Side-chain swaps in a minibinder against a Mycobacteriaceae histidine kinase

The target was a histidine kinase from Mycobacteriaceae, possibly a single domain of it.

Target sequence: MDLNARLADALIAVLPVEVEPDGALTVRYEGTFASLRTVTIAEDIEMVSVTQVLAWDLPLNAGLRKRVAAQAQSTMLGTVTLVESGKKGDVMLRYNFPGDGLADRAMQTLVLMVLAGGADARRAVVD

Starting binder sequence: NPRIEEYERIAEGITDPKDLFWKNELEGLIRVAKLLPEDMFPIMFEIIDVTLRAWRKLKAIKDAQ

Folding the sequences together gives this model.
Amino acid sequence: MDLNARLADALIAVLPVEVEPDGALTVRYEGTFASLRTVTIAEDIEMVSVTQVLAWDLPLNAGLRKRVAAQAQSTMLGTVTLVESGKKGDVMLRYNFPGDGLADRAMQTLVLMVLAGGADARRAVVD
Amino acid sequence: NPRIEEYERIAEGITDPKDLFWKNELEGLIRVAKLLPEDMFPIMFEIIDVTLRAWRKLKAIKDAQ
Repeated sequence: MDLNARLADALIAVLPVEVEPDGALTVRYEGTFASLRTVTIAEDIEMVSVTQVLAWDLPLNAGLRKRVAAQAQSTMLGTVTLVESGKKGDVMLRYNFPGDGLADRAMQTLVLMVLAGGADARRAVVD
Repeated sequence: NPRIEEYERIAEGITDPKDLFWKNELEGLIRVAKLLPEDMFPIMFEIIDVTLRAWRKLKAIKDAQ
């Protein structure tokens, strides 16, 4: 079973999972949503790429920038960034991990920890 | 815990700027492991070990080029 299928099966056990037409997996978690993809970066090295949207269409101001910078410093799993578009911004978390070689339970646990951390970061930036 | 201390020594020893992504990933996982109950260590150590193996494999591939 390929890594993408294993990932979907592991996550379906604990969360609703939407499989997109291109094979990416979309999950929703405590106000955030994440897209998960598999990426081959070298022979026998497949990564899971997680992109989690923590907040979107937020008015850009110094307070938001400060709160996002604080979350970027404190988040242990993944990189929290503010993506600016005009006068608005989206707050994103990105995390990549080698999925080949993880047991399904370890992969499930890691993804859940990432999503939970992202939800914590969302609460801090939208508050 | 001696296993966590070994992981910390490994991560601290990563000094090549090209390995910064992997160093940061390891440090994040180690910090998470230190905050979790000890019954989570088998899972966390599996994740860290897989991460280390992936890093070392990629480094070997690049060094051969």

All structures and binding outcomes described here were computed, not measured.

The first mutant carried p.Ile47Tyr, in helix 3 of the binder, where isoleucine had rested against target Leu102 and Leu110. With this swap applied, binding was predicted to weaken sharply, and the starting design was kept. The mutant could not be placed reliably on the target. A tyrosine ring was probably too bulky for the space beside the two leucines.

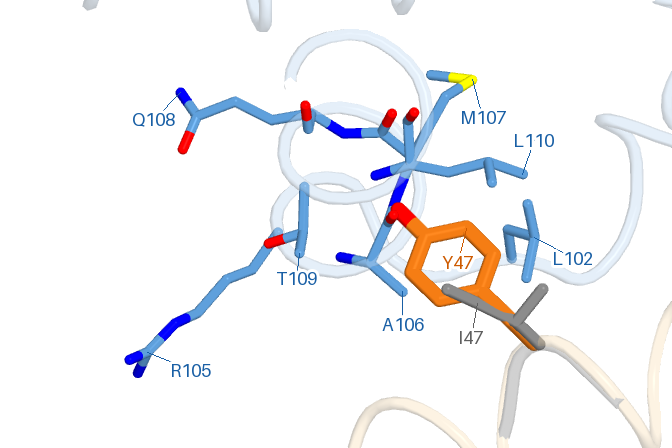
The p.Ile47Tyr mutant laid onto the earlier pose, with the old side chain gray, the new one orange, and target residues, including Leu102 and Leu110, blue. These views use one predicted model apiece and draw its polar contacts as dashes; the text follows the consensus of the predictions, so the two can differ.

In binder helix 2, p.Leu35Lys replaced a leucine that lay against target Met76. For predicted binding the swap was highly detrimental, and it was dropped. Lysine still reached Met76, but a charged side chain was likely a poor cover for the nonpolar methionine.

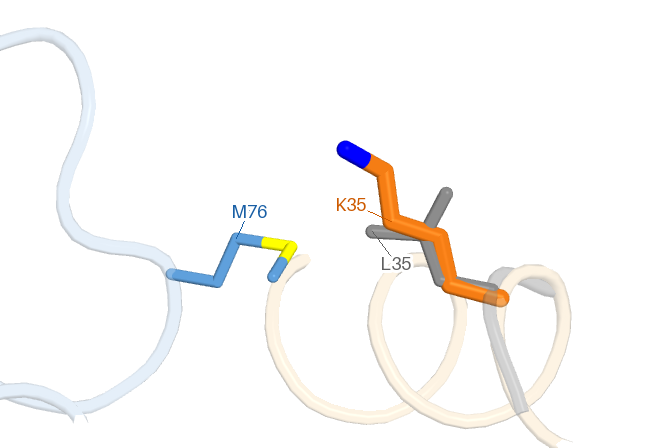
The p.Leu35Lys swap beside target Met76.

The swap p.Gly28Ile added a side chain in helix 2, where glycine had only grazed target Met76 and Leu77. The prediction made it a loser against the starting design. Isoleucine did settle against Met76, but binder Phe21 lost target Met47 and binder Leu29 lost target Leu77. The added bulk may have wedged the helix away from its other partners.

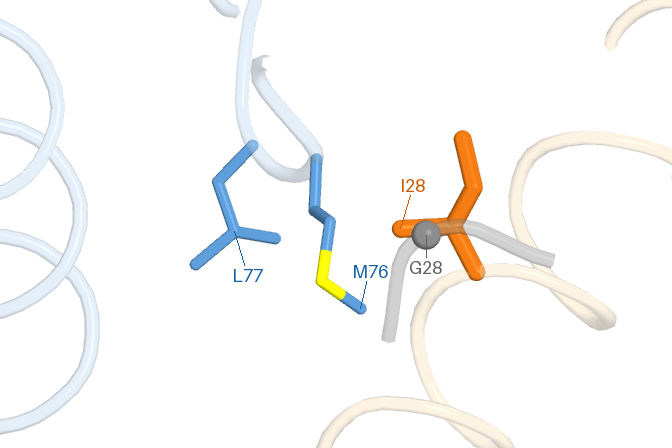
The p.Gly28Ile swap with target Met76 and Leu77.

The p.Ile47Val mutant shortened the binder side chain that met target Leu102 and Leu110. It came out as a much weaker predicted binder than the starting design. No dependable bound arrangement emerged. Valine keeps isoleucine's branching with one carbon fewer, so it may have left this hydrophobic spot underfilled.

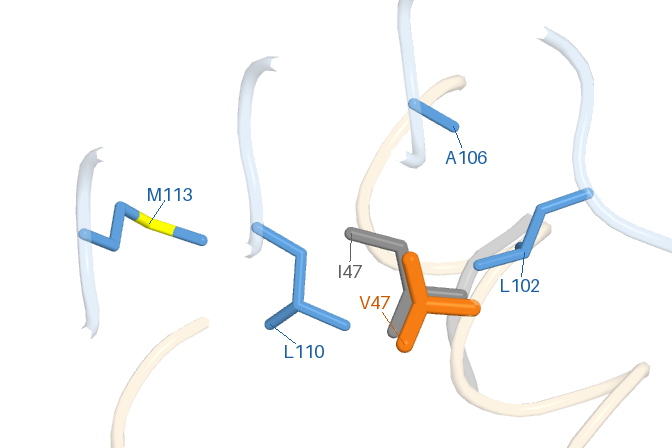
The p.Ile47Val swap among target Leu102, Ala106, Leu110 and Met113.

In helix 3, p.Ile43Leu changed a residue that lay along target Arg105, Ala106 and Thr109. Once the swap was made, binding was expected to weaken, so isoleucine stayed. Leucine held on to Ala106 and Thr109 but not Arg105, suggesting that its different branching followed the target helix less closely.

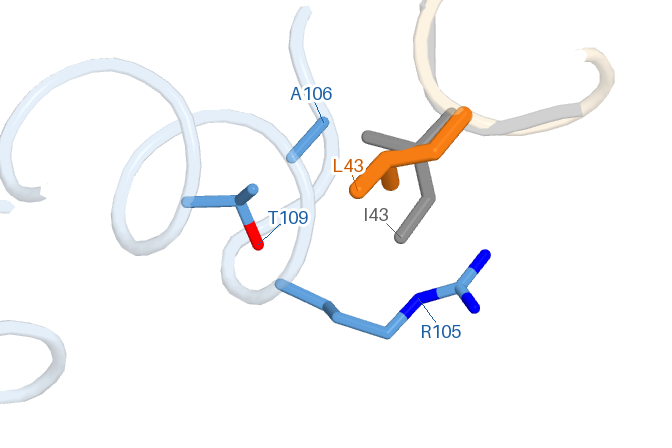
The p.Ile43Leu swap against target Arg105, Ala106 and Thr109.

The swap p.Glu46Ser replaced a helix 3 glutamate that hydrogen-bonded to the backbone of target Ala103 and touched target Ala106. It was strongly detrimental to modelled binding and was discarded. The binder's placement became uncertain. Serine can form hydrogen bonds too, but it was probably too short to reach that backbone.

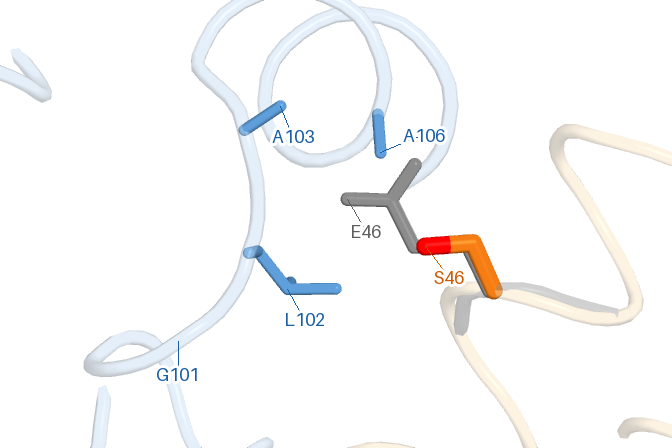
The p.Glu46Ser mutant laid onto the earlier pose, near target Gly101, Leu102, Ala103 and Ala106.

Next, p.Met44Thr altered the helix 3 methionine that leaned on target Met113. This was a heavy loser for predicted binding, and methionine was retained. Threonine made no consistent contact with the target, presumably because a short, polar side chain could not span a gap that the long, flexible methionine had bridged.

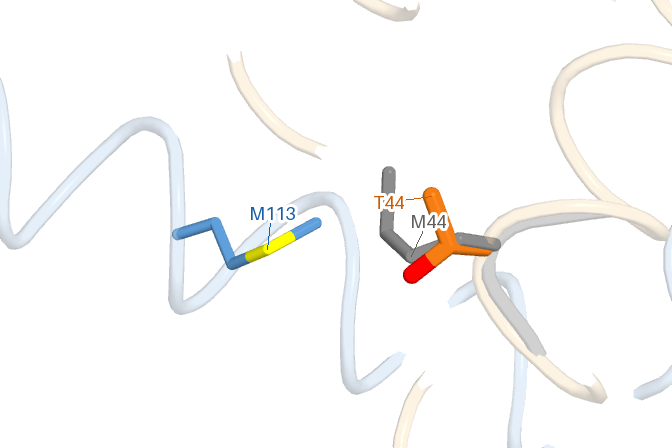
The p.Met44Thr swap and target Met113.

Farther along helix 3, p.Lys57Ala trimmed a lysine that lay against Ile45, on a target strand. The mutant was computed to be a far weaker binder than the starting design. Its position on the target was unresolved. The hydrocarbon stem of lysine may have provided cover for Ile45 that a methyl group could not.

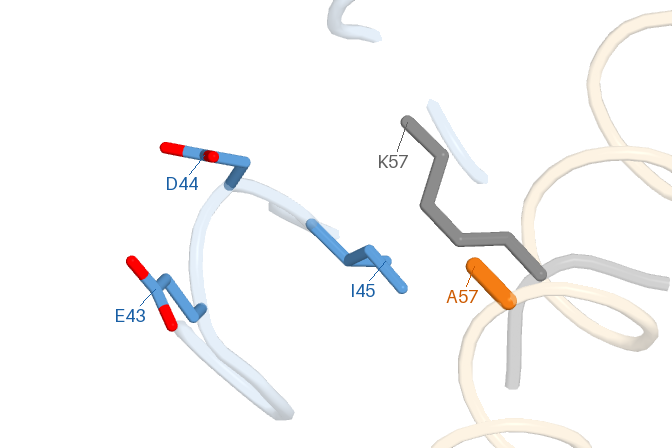
The p.Lys57Ala swap near target Glu43, Asp44 and Ile45.

With p.Ile43Tyr, an aromatic ring replaced the binder isoleucine that contacted target Arg105, Ala106 and Thr109. When it was introduced, predicted binding fell steeply, and the swap was set aside. There was no trustworthy pose to inspect, but the large, rigid ring plausibly did not fit between the binder and target helices.

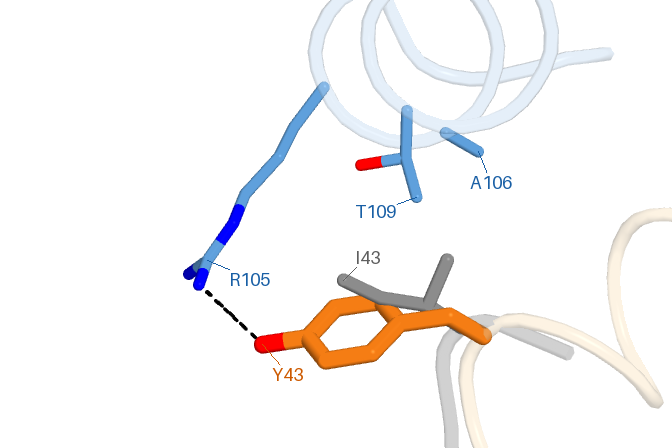
The p.Ile43Tyr swap with target Arg105, Ala106 and Thr109.

The swap p.Ile47Gln put an amide where the binder's isoleucine had met target Leu102 and Leu110. For computed binding it was severely detrimental, leaving the starting design in place. No convincing complex was obtained. Burying a polar group among leucines, without hydrogen-bond partners, was likely costly.

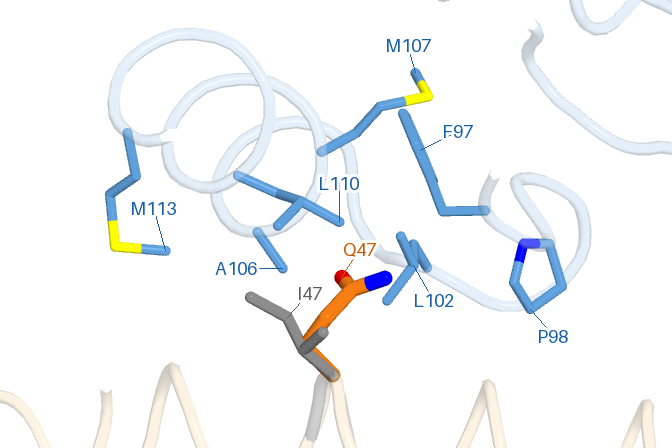
The p.Ile47Gln mutant laid onto the earlier pose, with target residues including Phe97, Leu102 and Leu110.

Near the end of helix 3, p.Ile61His replaced a residue that only brushed target Ala42, Glu43 and Ile45. The prediction rated it about neutral for binding, and it was not adopted. Histidine sat against Ala42 and hydrogen-bonded to target Asp44. These new contacts may only have repaid the cost of taking polar groups out of water.

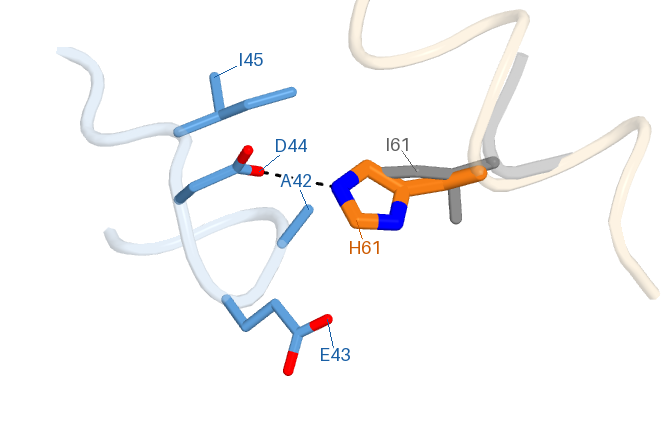
The p.Ile61His swap beside target Ala42, Glu43, Asp44 and Ile45.

In helix 2, p.Arg31Ala cut back an arginine that rested on target Met76. The mutant was a stronger predicted binder than the starting design and became the best design so far. Alanine still touched Met76, while binder Glu25 lost its hydrogen bond to target Tyr95. The contacts did not explain the gain, though arginine's broad guanidinium group may have been awkward to accommodate.

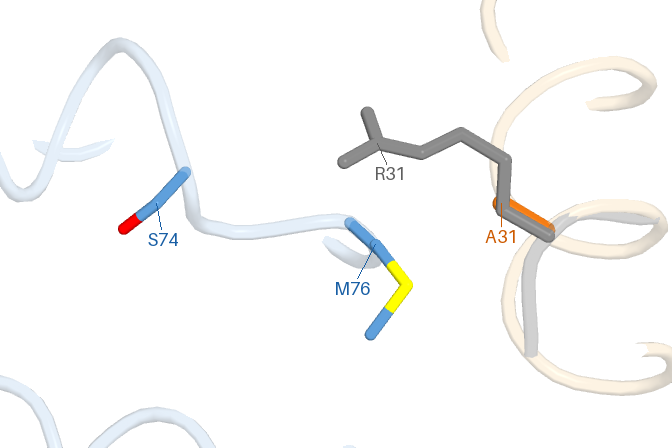
The p.Arg31Ala swap with target Ser74 and Met76.

On that background, p.Glu25Leu changed the helix 2 glutamate that still lay against target Tyr95. With the swap added, binding was predicted to strengthen, and it was carried forward alongside p.Arg31Ala. Leucine kept the Tyr95 contact, and binder Thr51 now met target Pro98. A nonpolar side chain probably suited the aromatic ring better than a carboxylate that no longer hydrogen-bonded to the tyrosine.

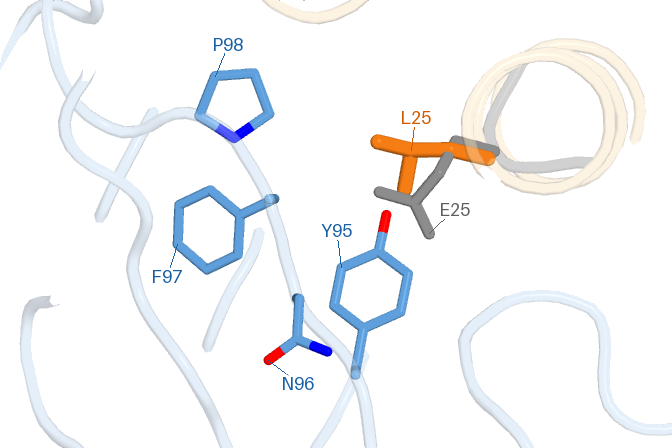
The p.Glu25Leu swap near target Tyr95, Asn96, Phe97 and Pro98.

The swap p.Ala31Lys returned a long, positive side chain to the binder position where alanine touched target Met76. For predicted binding it was roughly neutral against the best design so far, so alanine stayed. Lysine also contacted Met76. Its tolerance suggested that arginine's drawback had been something more specific than length or charge alone.

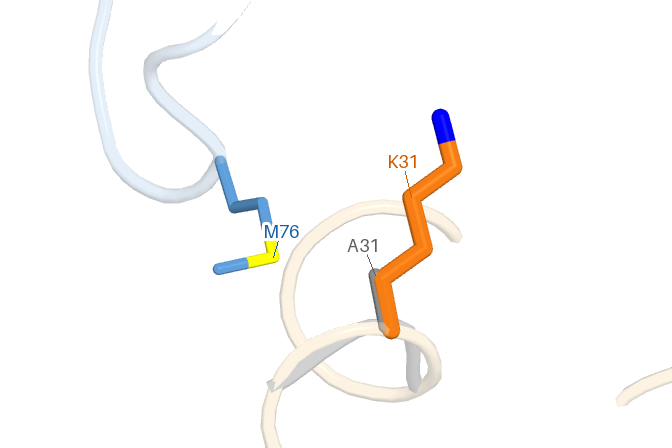
The p.Ala31Lys swap beside target Met76.

The p.Ile47Leu mutant exchanged the binder isoleucine facing target Leu102 and Leu110 for its isomer. In predicted binding it lost to the best design so far by a wide margin. Leucine touched both residues and also target Ala106, but binder Leu29 came away from target Leu77. Moving the branch point may have shifted how the binder was seated, disturbing helix 2.

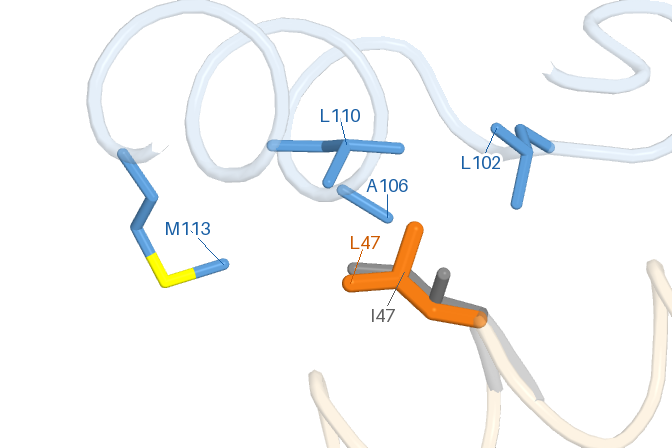
The p.Ile47Leu swap among target Leu102, Ala106, Leu110 and Met113.

With p.Ile61Lys, lysine replaced the binder isoleucine that skimmed target Ala42, Glu43 and Ile45. This mutant was modelled as a stronger binder than the best design so far, and the swap joined p.Glu25Leu/p.Arg31Ala. Lysine lay against Ala42 and Glu43 and hydrogen-bonded to the Glu43 backbone. Its reach and positive charge probably suited this acidic target loop better than isoleucine or the mostly uncharged histidine.

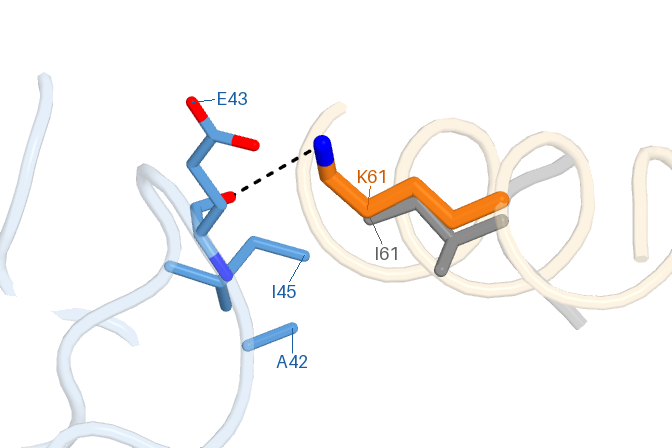
The p.Ile61Lys swap with target Ala42, Glu43 and Ile45.

In helix 2, p.Leu29Thr replaced the leucine that pressed against target Leu77. With threonine in place, binding was expected to weaken, and the swap was not kept. Threonine made only glancing contact with target Leu77 and Tyr95. Binder Lys57 gained a salt bridge to target Asp44, while binder Lys61 lost its hydrogen bond to the target Glu43 backbone. The new ion pair apparently could not offset that loss and the poorer hydrophobic fit.

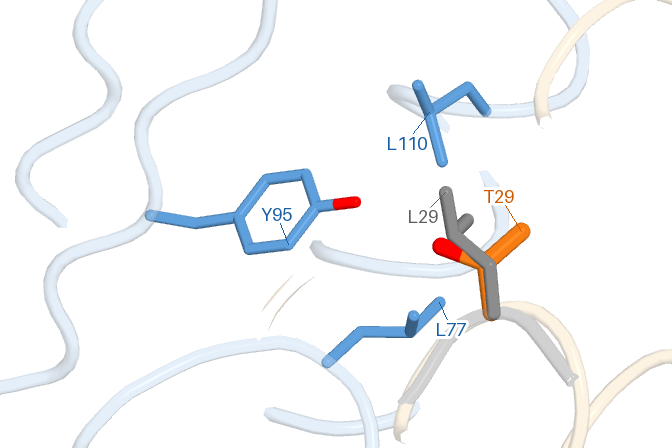
The p.Leu29Thr swap near target Leu77, Tyr95 and Leu110.

The swap p.Leu35Tyr placed a ring where the binder's leucine covered target Met76. It was essentially neutral for predicted binding, and leucine was retained. Tyrosine also lay against Met76, its ring presumably supplying a nonpolar surface that lysine had not matched.

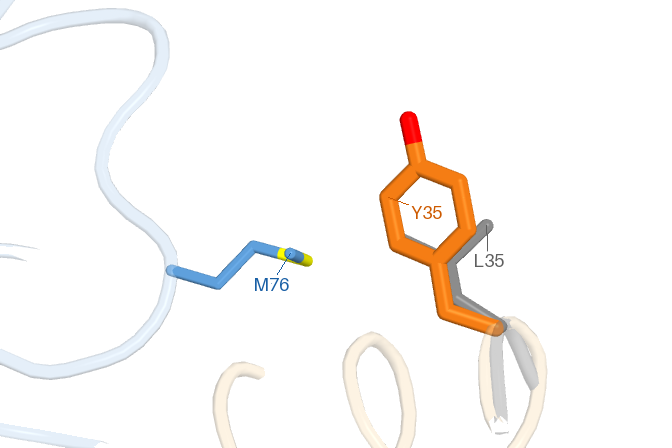
The p.Leu35Tyr swap beside target Met76.

The best design overall was p.Glu25Leu/p.Arg31Ala/p.Ile61Lys. It was predicted to bind far better than the starting design, and its interface was modelled with confidence.

Final binder sequence: NPRIEEYERIAEGITDPKDLFWKNLLEGLIAVAKLLPEDMFPIMFEIIDVTLRAWRKLKAKKDAQ

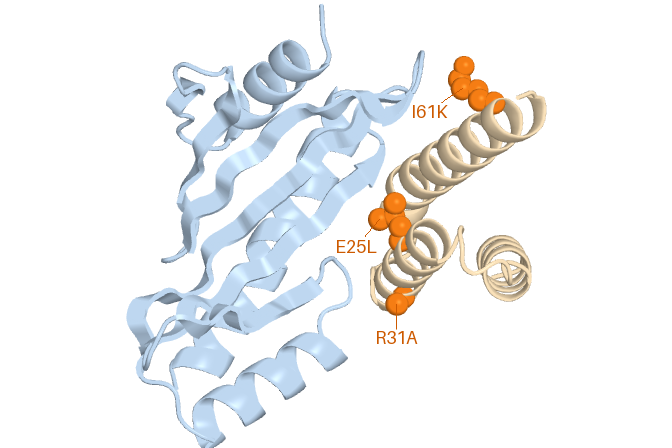
The whole final complex, with the target pale blue, the binder pale orange and the side chains that differ from the start as orange spheres.

Taken together, the predictions favored a closely fitted hydrophobic face with a few polar anchors. On binder helix 3, they called for Ile47 against target Leu102 and Leu110, where smaller, larger, polar and even isomeric replacements all fared far worse. They also preferred binder Ile43 along the target helix, and long side chains at binder Met44, Glu46 and Lys57, reaching target Met113, the Ala103 backbone and Ile45 respectively. Lysine was favored at binder position 61, beside the target's acidic loop.

On binder helix 2, the predictions favored leucines at positions 25 and 29, against target Tyr95 and Leu77. Around target Met76, they preferred glycine at binder position 28, alanine or lysine over arginine at 31, and leucine or tyrosine at 35. Binder Phe21, Trp22, Val32, Val50, Thr51, Ala54 and Leu58 also lined the interface but were never varied. The changes to avoid, by these predictions, were reshaping the isoleucines at binder positions 43 and 47, adding isoleucine's bulk at 28, shortening the side chains at 46 and 57, and putting polar or charged residues at 29, 35 or 44.